Target: DUF4440 domain-containing protein, from Bacteria: MNDDIQAVHDLFESLSVAWNHGDGKAYGLCFTLDADYVTFHGEHIIGRHNIADVHQKLWEGVLRGSTLSGKITNLRFIAPDTAIFHAVGVVQLRWHKHAPKKRNSVNTNVAVKQNGKWKIAAFHNCRIQVPSVMHKVMMKLMKP
Starting binder, a 63-residue minibinder and the first parent sequence: MSPEDHLADQLRRIAILNPKFNEAMRLRGEAKASGDDSGENKQRIADLEEIIEVLADMLLEPI

Predicted structure:
């Protein structure tokens, strides 16, 4: 249990390491061969190779020199070889002094242990929305 | 829309927008390195930065 907790954290760290090197192959290896990757816009990418290819191409442009940081906010094992974890991630773009809040996200992950190694089988991203002025007004009107 | 359609759309978008993003970044870099403190150059940098942010948003929407 403690070894698997650390292994899932190590898996999560490997995502950032691959990102910070702009290494699409290494990033893709964090996922299972047939992993599901759902973007915060609801676009569905299937498979390690496709996940790697899309990210590699982004690191050849807008993501070049960017850094990914984040933390696991919740982790639980639903079976000895299966974990669900939630995480937050922050991308720092190379021409920004700090990461803008508009790209703050939370993601849900299913991780599986295969042949002694943990990999992400499903990743689902969700953008954290900042309430608009109109939304804040509506929330005030709905208070008891 | 199928996963194959999503992937094709993402790759097409990146292929179109990456060169435009990279050029805008290059032009911004040249303007900033020029040493020109004129209002015209400051406006050019501001315009390029706006373009860069729009392109970045479009490129990063699918991830």
């Amino acid at each position: 249990m403690n070894d698997d907790i650390q292994a899932v954290h190590d898996l999560f760290e490997s995502l950032s390491v691959a990102w910070n090197h702009g290494d699409g192959k290494a990033y893709g290896l964090c996922f299972t061969l047939d992993a599901d990757y759902v973007t915060f816009h609801g676009e569905h990418i299937i498979g390690r190779h496709n996940i790697a290819d899309v990210h590699q191409k982004l690191w050849e442009g807008v993501l070049r020199g960017s850094t990914l940081s984040g933390k696991i906010t919740n982790l639980r094992f639903i079976a000895p070889d299966t974990a669900i974890f939630h995480a937050v991630g922050v991308v720092q773009l190379r021409w920004h002094k700090h990461a803008p809040k508009k790209r703050n996200s939370v993601n849900t992950n299913v991780a599986v242990k295969q042949n002694g190694k943990w990999k992400i089988a499903a990743f689902h991203n969700c953008r954290i929305q900042v309430p608009s002025v109109m939304h804040k007004v509506m929330m005030k009107l709905m208070k008891p | 829309m199928s996963p194959e359609d999503h992937l094709a759309d993402q790759l097409r978008r990146i292929a179109i927008l990456n060169p435009k993003f990279n050029e805008a970044m290059r032009l911004r870099g040249e303007a900033k390195a020029s040493g020109d403190d004129s209002g015209e150059n400051k406006q050019r940098i501001a315009d390029l930065e706006e373009i860069i942010e729009v392109l970045a948003d479009m490129l990063l929407e699918p991830i």

Every statement about binding here rests on computed interface scores, not laboratory measurements, and the structures are computed models too.

Problem: Take the variant H6Q, L11Y, E61Y. In the parent sequence, H6 on helix 1 rests against E43 and H44 on a target strand, and its side chain hydrogen-bonds to the backbone of H44. L11, also on helix 1, lies on K57 of a target helix. E61, near the end of helix 2, only grazes F40 and H41 in a target loop. How would you characterise the impact of these replacements on the bound state?

Solution: The bound state is predicted to be essentially unaltered, so the parent sequence stays as it is. Q6 keeps the hydrogen bond to the H44 backbone and its contact with E43. Y11 now hydrogen-bonds to D53 and reaches V54 as well as K57. Y61 hydrogen-bonds to H41 and touches E43, while the backbone of I63 pairs with that of F40. The contacts don't explain why these additions bring no predicted gain.

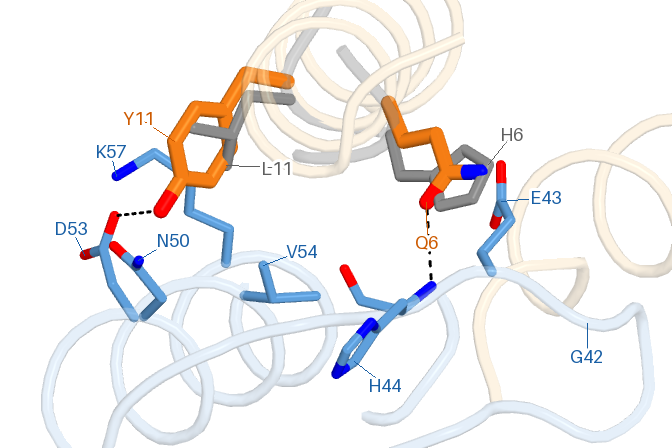
H6Q and L11Y beside E43, H44, D53, V54 and K57, with the old side chains in gray, the new ones in orange and the target in blue. Here and below, any dashes link polar atoms that lie close in one sampled model; the text goes by what most predictions agree on, which may be fewer bonds.

Problem: The next variant carries P3L, N18I, R28M and L60W. On helix 1, P3 sits against H44 and I46, N18 uses its side chain to hydrogen-bond to the backbone of K57, and R28 has only marginal contact with W95. On helix 2, L60 nestles among V62, L63, L93 and R103. Does this variant bind the target more tightly than the parent sequence does?

Solution: No, it is predicted to bind far less tightly, and the parent sequence is kept. The model finds no bound arrangement it can trust, so there are no new contacts to read. One likely contributor is N18I, since isoleucine's side chain cannot form the hydrogen bond that asparagine makes. With four replacements together, the blame cannot be assigned.

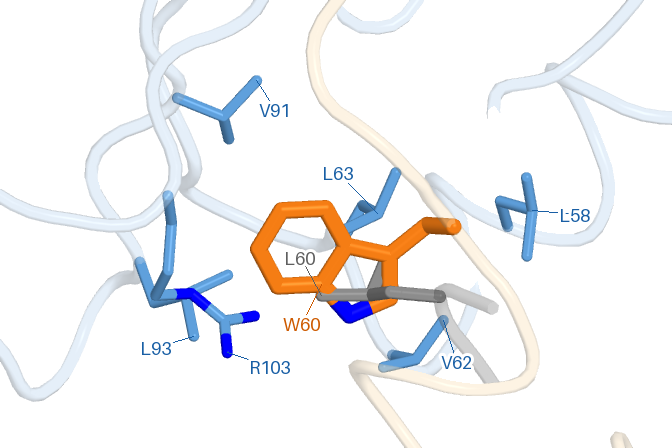
L60W near V62, L63, L93 and R103 of the target.

Problem: Now consider D5E, H6Q, M58K and E61A. D5 on helix 1 and M58 on helix 2 have no lasting contact with the target. H6 touches E43 and H44 and hydrogen-bonds to the H44 backbone, and E61 skims F40 and H41. Can I order this variant without worrying about losing binding?

Solution: Yes, binding is predicted to improve, and all four replacements enter the parent sequence. Q6 retains the H44 backbone hydrogen bond and the contact with E43. A61 settles against H41. E5 and K58 still have no steady partner on the target. These modest contact changes don't account for the gain, and no single replacement can claim it.

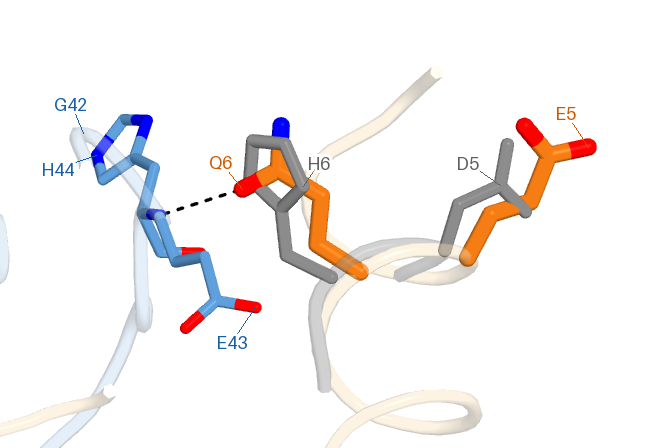
D5E and H6Q near E43 and H44 of the target.

Problem: From this new parent sequence, a variant takes M25P, L60R, P62V and I63L. M25 on helix 1 covers W95. L60 sits among V62, L63, L93 and R103, and P62 lightly meets Y37, T39 and E43. I63, the last residue, touches W19 and L63, and its backbone hydrogen-bonds to N125. How would you characterise the impact of these replacements on the bound state?

Solution: The bound state is predicted to be strongly destabilised, so none of the four is carried forward. No reliable pose emerges, and the new contacts remain unknown. A plausible factor is L60R, which would bring a positive charge to a mostly nonpolar pocket that also holds the positively charged R103. The other three replacements may matter as much.

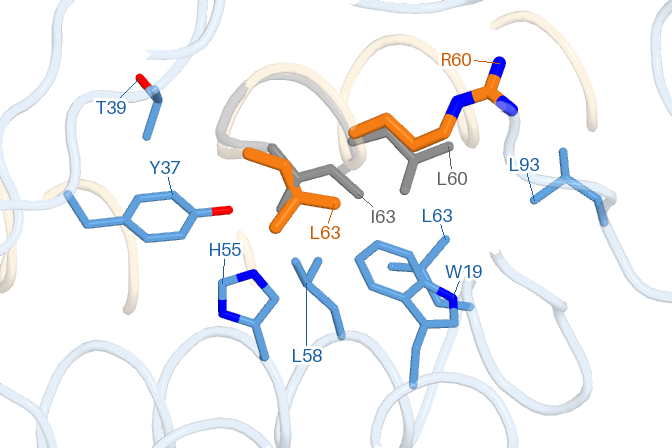
L60R and I63L near W19, L63, L93 and other target residues.

Problem: L11R is a single replacement in the middle of helix 1. L11 lies against V54 and K57 on a target helix. Does the L11R variant bind the target more tightly than the parent sequence does?

Solution: No, it is predicted to bind about as tightly, and the parent sequence keeps L11. R11 gives up the contacts with V54 and K57, but hydrogen-bonds to N50 and forms a salt bridge with D53. Probably the gain in charge pairing roughly offsets the loss of nonpolar contact.

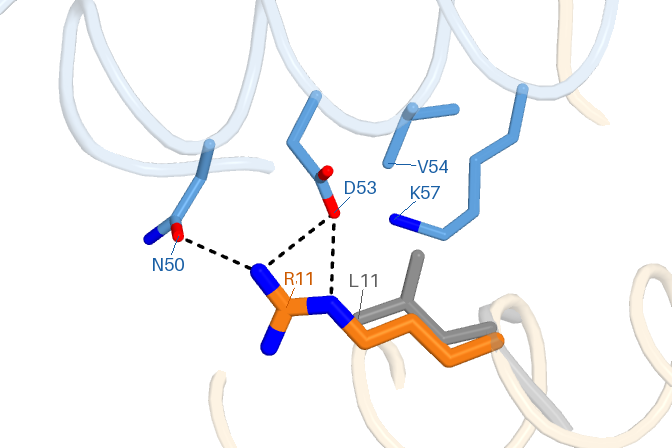
L11R near N50, D53, V54 and K57 of the target.

Problem: L7E is another single replacement on helix 1. L7 rests on N50, in the same target helix as D53. Can I order L7E without worrying about losing binding?

Solution: No, binding is predicted to drop, and L7 stays. E7 still touches N50, but its negative charge now lies near that of D53. Elsewhere, the backbone of A61 gains a hydrogen bond to T39, and P62 reaches V54, without rescuing the prediction. Repulsion between E7 and D53 is the likely reason.

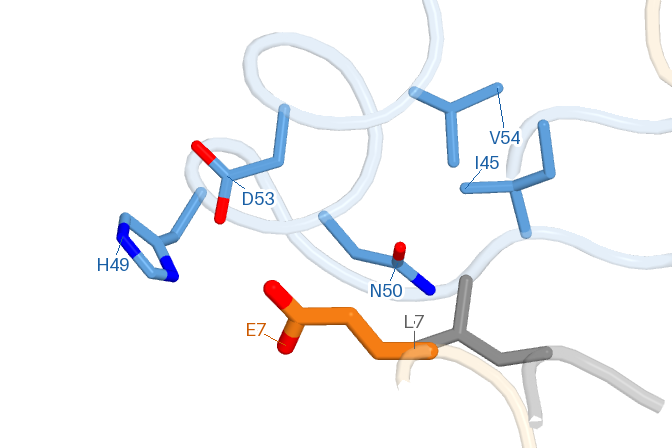
L7E near N50, D53 and V54 of the target.

Problem: This variant combines Q10K, I14Y, L59F and L60Y. On helix 1, Q10 covers E43 and I45, while I14 lies on K57 and L58. On helix 2, L59 meets L58 and V62, and L60 fits among V62, L63, L93 and R103. How would you characterise the impact of these replacements on the bound state?

Solution: The bound state is predicted to be strongly destabilised, and the parent sequence is unchanged. K10 does form a salt bridge with E43 and touches V54, and Y14 keeps its neighbours. But F59 finds no steady partner, and Y60 meets only L58 and V62. P3 loses H44, Q6 loses its hydrogen bond to the H44 backbone, and R13 loses a salt bridge with E43. The larger aromatic rings probably fit poorly where the two leucines sat, though the four replacements are not separated.

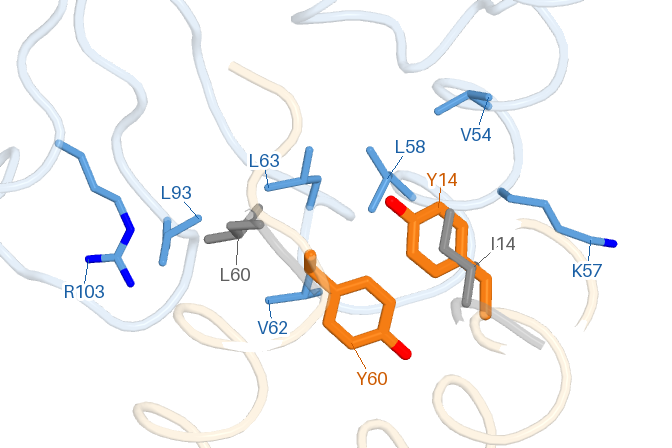
I14Y and L60Y near K57, L58, V62, L93 and R103 of the target.

Problem: Next come Q10F, N22D, A56F and D57W. Q10 covers E43 and I45. N22 on helix 1 hydrogen-bonds through its side chain to the backbone of E60. On helix 2, A56 sits against W95, and D57 forms salt bridges with K102 and R103 in a target loop. Does this variant bind the target more tightly than the parent sequence does?

Solution: No, it is predicted to bind less tightly, and the parent sequence stands. F10 keeps E43 and I45 and adds V54. D22 drops the backbone hydrogen bond and merely approaches G61 and R64. F56 moves to L93 and R103, and W57 to R127. N18 gains contact with G61 and a hydrogen bond to the V62 backbone, but L11 loses K57 and L60 loses L63 and L93. A likely cost is the missing negative charge of D57, which uncharged tryptophan cannot replace opposite K102 and R103.

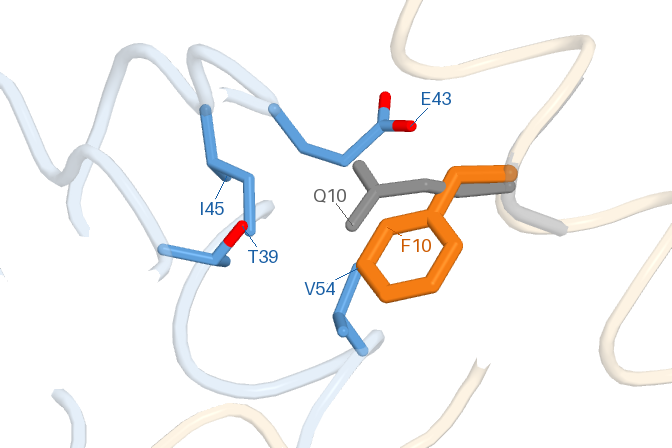
Q10F near E43, I45 and V54 of the target.

Problem: The variant here has Q10E, F21Y and E53R. Q10 covers E43 and I45. F21 on helix 1 sits among G61, V62 and W95, and E53 on helix 2 hydrogen-bonds to W95 and H96. Can I order it without worrying about losing binding?

Solution: No, binding is predicted to fall sharply, and all three original residues stay. The model offers no dependable pose, so the new contacts cannot be described. Q10E would plausibly hurt by setting a negative charge near the negatively charged E43, but F21Y and E53R are equally open to suspicion.

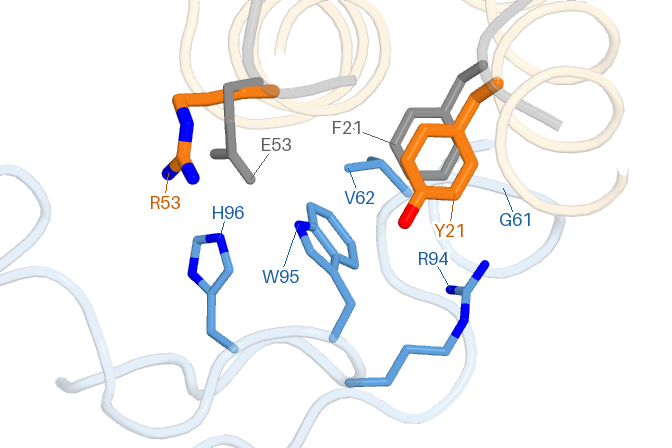
F21Y and E53R near G61, V62, W95 and H96 of the target, with the variant overlaid on the parent pose.

Problem: Another variant brings in P3D, N18K and E53K. P3 touches H44 and I46, N18 hydrogen-bonds to the K57 backbone, and E53 hydrogen-bonds to W95 and H96. How would you characterise the impact of these replacements on the bound state?

Solution: The bound state is predicted to be strongly destabilised, and the parent sequence remains. Again there is no convincing pose from which to read contacts. E53K may contribute, because it reverses the charge on the helix face where nearby D57 pairs with the positive K102 and R103. The effects of P3D and N18K cannot be separated from it.

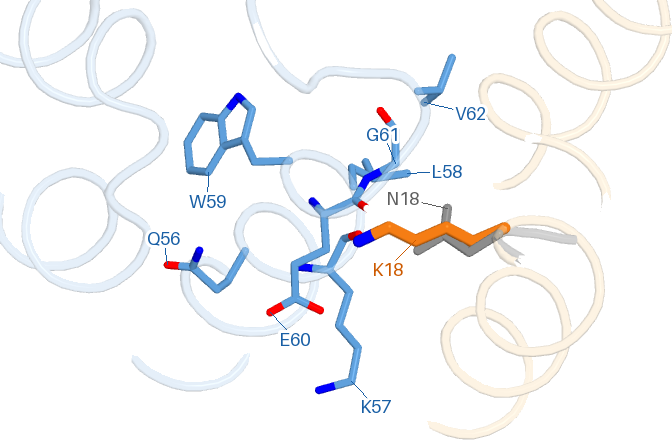
N18K near K57, L58 and E60 of the target, with the variant overlaid on the parent pose.

Problem: L7M, F21L and E53D are milder replacements, each close to the original in character. L7 rests on N50, F21 sits among G61, V62 and W95, and E53 hydrogen-bonds to W95 and H96. Does this variant bind the target more tightly than the parent sequence does?

Solution: No, it is predicted to bind far less tightly, and none of the three is adopted. M7 keeps N50 and adds V54. L21 keeps V62 and W95 but leaves G61. D53 comes only loosely near W95, H96 and R103. N18 gains a hydrogen bond to the V62 backbone, while P3 loses H44. Aspartate has glutamate's charge on a shorter side chain, which may be why the hydrogen bonds vanish. F21L could also be costly.

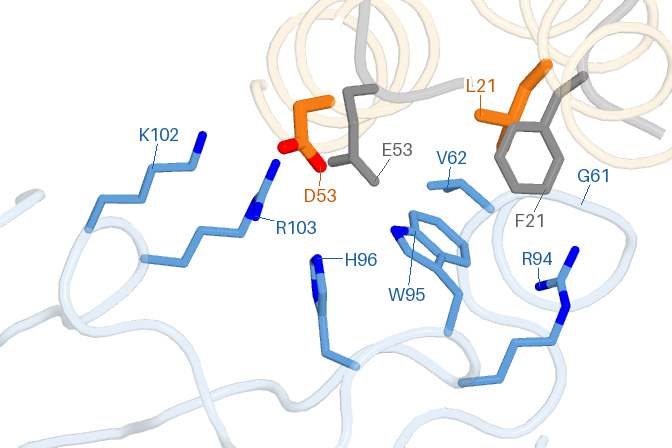
F21L and E53D near V62, W95, H96 and R103 of the target.

Problem: This variant holds Q10K, R13I and R28F, all on helix 1. Q10 covers E43 and I45, R13 forms a salt bridge with E43, and R28 has slight contact with W95. Can I order it without worrying about losing binding?

Solution: Yes, binding is predicted to improve, and the three replacements join the parent sequence. K10 now forms the salt bridge with E43 and touches both I45 and V54. I13 and F28 have no steady target contact, and I63 loses L63. K10's positive charge suits E43, which plausibly helps, but the three replacements are not tested apart.

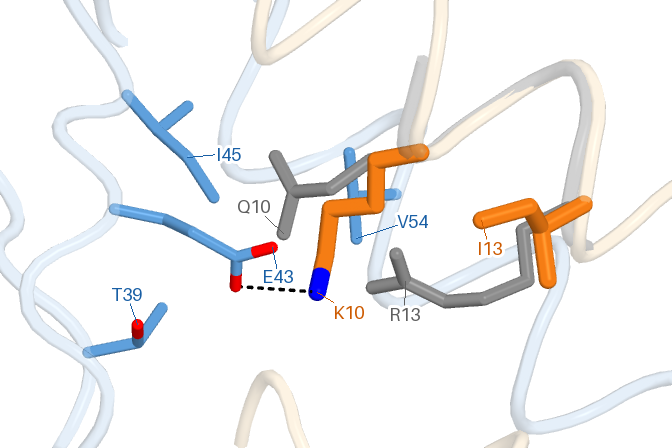
Q10K and R13I near E43, I45 and V54 of the target.

Problem: P62Q is a single replacement near the end of helix 2. P62 touches E43, and its backbone hydrogen-bonds to T39 on a target strand. How would you characterise the impact of P62Q on the bound state?

Solution: The bound state is predicted to be stabilised, and Q62 enters the parent sequence. Q62 itself makes only faint contact with T39, E43, I45 and V54. The changes around it are more visible: Q6 touches E43, E53 gains a salt bridge with R103, and I63 reaches W19, though K10 leaves V54. The gain belongs to this replacement, but perhaps works through these neighbours rather than through Q62's own contacts.

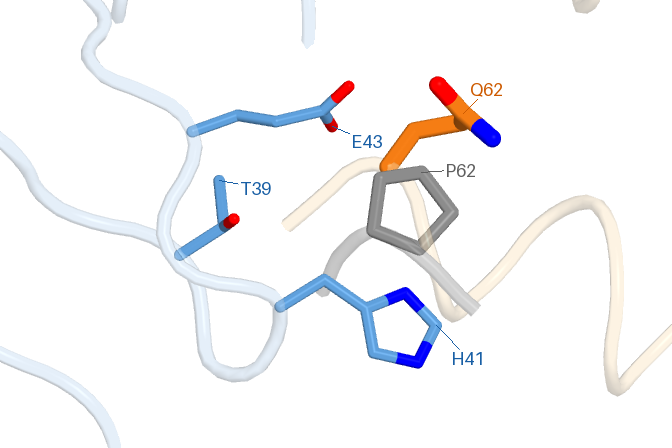
P62Q near T39, H41 and E43 of the target.

Problem: Now L7M, M25F, A56V and I63R are combined. L7 rests on N50, while M25 and A56 both cover W95. I63 sits among W19, Y37, H55 and L58, and its backbone hydrogen-bonds to Y37 and N125. Does this variant bind the target more tightly than the parent sequence does?

Solution: No, it is predicted to bind less tightly, and the parent sequence holds. M7 adds V54, F25 adds R94, and V56 adds V62, L93 and R103. R63 hydrogen-bonds to Y37 and H55 but loses the backbone link to N125. Meanwhile N22 loses its hydrogen bond to the E60 backbone, and E53 trades those to W95 and H96 for a salt bridge with K102. The lost hydrogen bonds may outweigh the added contacts.

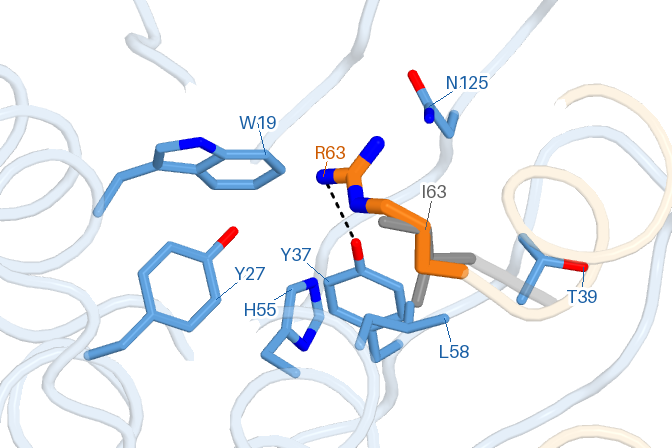
I63R near W19, Y37, H55, L58 and N125 of the target.

Problem: N18Y, F21P and L59Y come together in this variant. N18 hydrogen-bonds to the K57 backbone, F21 sits among G61, V62 and W95, and L59 on helix 2 meets L58 and V62. Can I order it without worrying about losing binding?

Solution: No, binding is predicted to fall sharply, and the parent sequence is retained. No trustworthy pose results, so the new contacts are unknown. F21P is a likely problem, because proline tends to disrupt a helix when placed in its interior, and it also removes the aromatic ring. N18Y and L59Y may add to the damage.

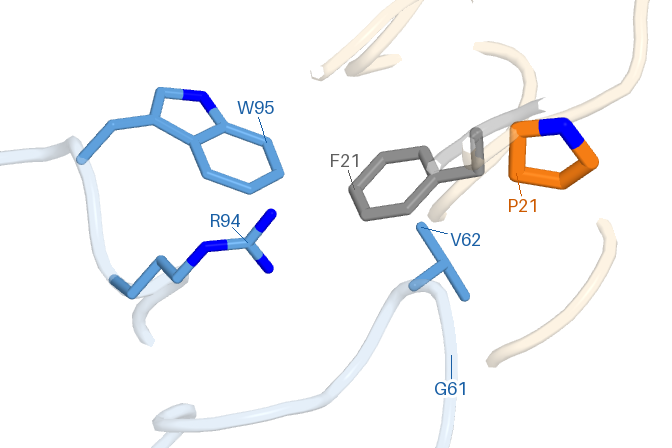
F21P near G61, V62 and W95 of the target.

Problem: The variant P3R, L7F, F21Y, A61E changes three positions on helix 1 and one on helix 2. P3 touches H44 and I46, L7 rests on N50, F21 sits among G61, V62 and W95, and A61 lightly meets F40, H41 and E43. How would you characterise the impact of these replacements on the bound state?

Solution: The bound state is predicted to be strongly destabilised, and nothing is carried forward. R3 hydrogen-bonds to H44 and keeps I46, F7 adds I45 and V54, and E61 lies against F40 and H41. K10 and I63 reach V54, and F28 reaches W95. Yet Y21 loses W95, E53 loses its hydrogen bonds to W95 and H96, and Q6 loses the one to the H44 backbone. Tyrosine's added hydroxyl may suit F21's largely nonpolar site poorly, but the loss is shared among four replacements.

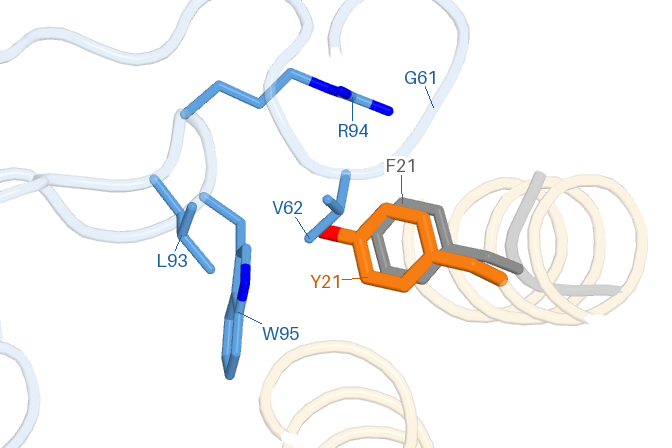
F21Y near G61, V62 and W95 of the target.

Problem: K10N, E53T and Q62Y are the replacements here. K10 forms a salt bridge with E43 and also covers I45. E53 hydrogen-bonds to W95 and H96 and forms a salt bridge with R103. Q62 has only light contact with T39, E43, I45 and V54. Does this variant bind the target more tightly than the parent sequence does?

Solution: No, it is predicted to bind less tightly, and the parent sequence stays. N10 hydrogen-bonds to E43 but leaves I45, T53 has no steady partner, and Y62 stays loosely placed. L60 regains L93, and the backbones of A61 and I63 pair with those of H41 and F40. D57, however, loses its salt bridge with K102, and I63 loses Y37. Swapping two charged residues for neutral ones probably costs the pairings with E43 and R103.

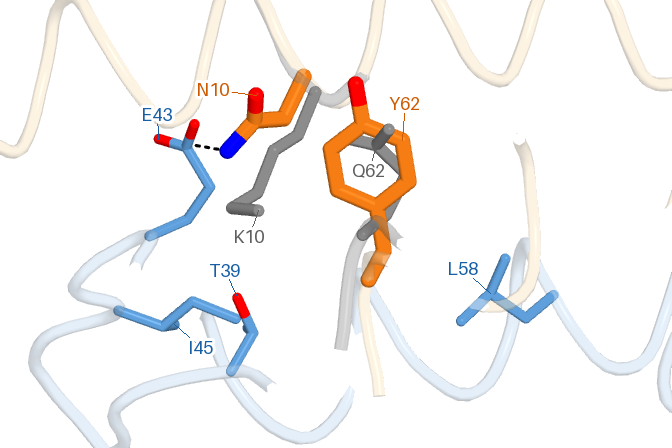
K10N and Q62Y near T39, E43, I45 and L58 of the target.

Problem: Q6E, L7I and F28L all fall on helix 1. Q6 touches E43 and hydrogen-bonds to the H44 backbone, L7 rests on N50, and F28 has no steady target contact. Can I order this variant without worrying about losing binding?

Solution: No, binding is predicted to drop, and the three original residues remain. E6 loses the hydrogen bond and stays only loosely near E43 and H44. I7 still rests on N50, and L28 remains without a partner. The negative charge of E6 is probably unwelcome beside E43, although L7I and F28L are not ruled out.

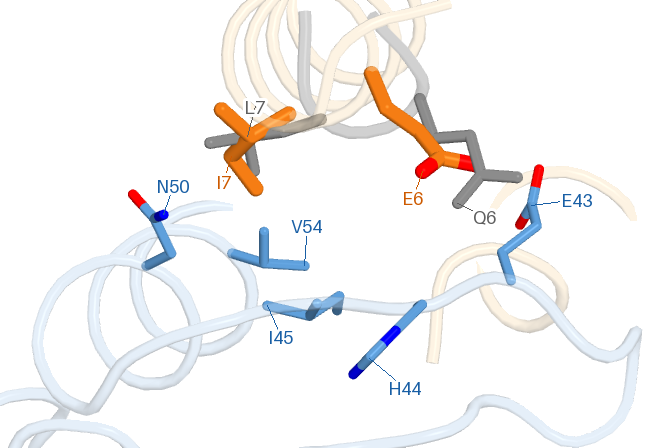
Q6E and L7I near E43, H44 and N50 of the target.

Problem: L59D is a single replacement on helix 2, where L59 lies against L58 and V62. How would you characterise the impact of L59D on the bound state?

Solution: The bound state is predicted to be destabilised, and L59 stays. D59 leaves both nonpolar neighbours and has only a passing contact with H41. K10 gains V54, L60 gains L58 and A61 gains V62, but Q6 loses E43, K10 loses I45, and E53 loses its salt bridge with R103. A charged side chain is likely a poor substitute for leucine beside L58 and V62.

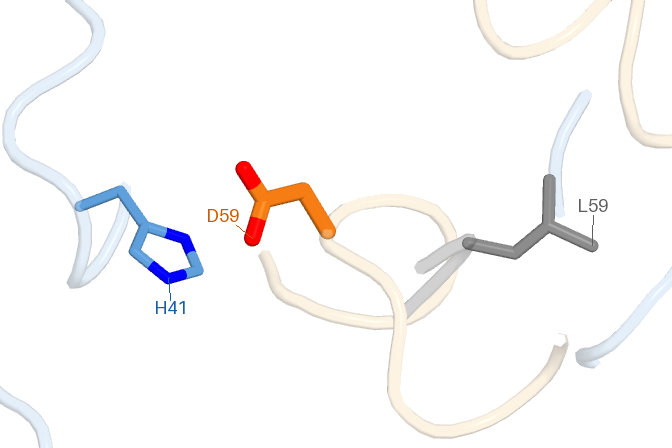
L59D near H41 of the target, with the old binder overlaid on the new pose.

The best design overall is the parent sequence that gained P62Q. It carries D5E, H6Q, Q10K, R13I, R28F, M58K, E61A and P62Q, and is predicted to bind far better than the starting binder.
Final binder: MSPEEQLADKLRIIAILNPKFNEAMRLFGEAKASGDDSGENKQRIADLEEIIEVLADKLLAQI

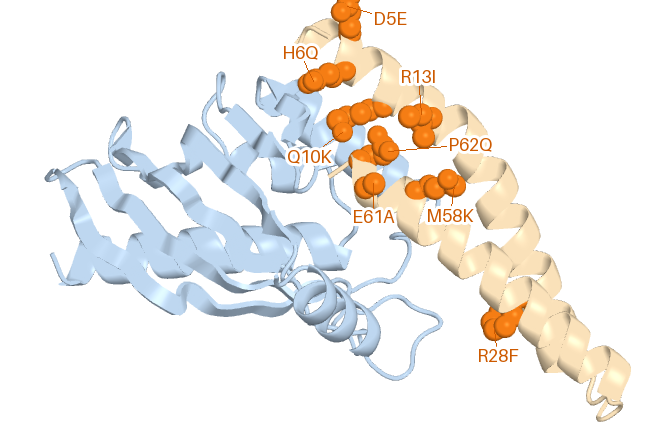
The whole final complex, with the target in pale blue, the binder in pale orange and the side chains that differ from the start as orange spheres.

What does this target want from a binder? The predictions favor nonpolar side chains at the centre: F21, M25, I52 and A56 around W95, and L59 and L60 around L58, V62 and L63. Only L59D is tested alone there. Replacements at 21, 25, 56 and 60 always lose in company, so the preference at those positions is likely rather than proven.

Around that centre, the predictions favor matched charge and polarity. A positive residue at 10 suits E43, although K10 appears in both a gaining and a losing group. Negative residues at 53 and 57 suit R103 and K102, and E53 also hydrogen-bonds to W95 and H96; every replacement at either position sits in a losing group. N18 and N22 are worth keeping for their side-chain hydrogen bonds to the target's backbone, as is Q6, with the same doubt.

Position 7 favors leucine: L7E loses alone, and methionine, phenylalanine and isoleucine lose only alongside other replacements. Position 11 is more forgiving, since L11R holds steady alone. At 62, glutamine is predicted to beat proline in a direct comparison.

Avoid negative charge near E43 and D53, charged residues against L58 and V62, and proline inside the helices. Above all, don't judge a replacement by its new contacts alone: several variants gain contacts and are still predicted to bind less tightly.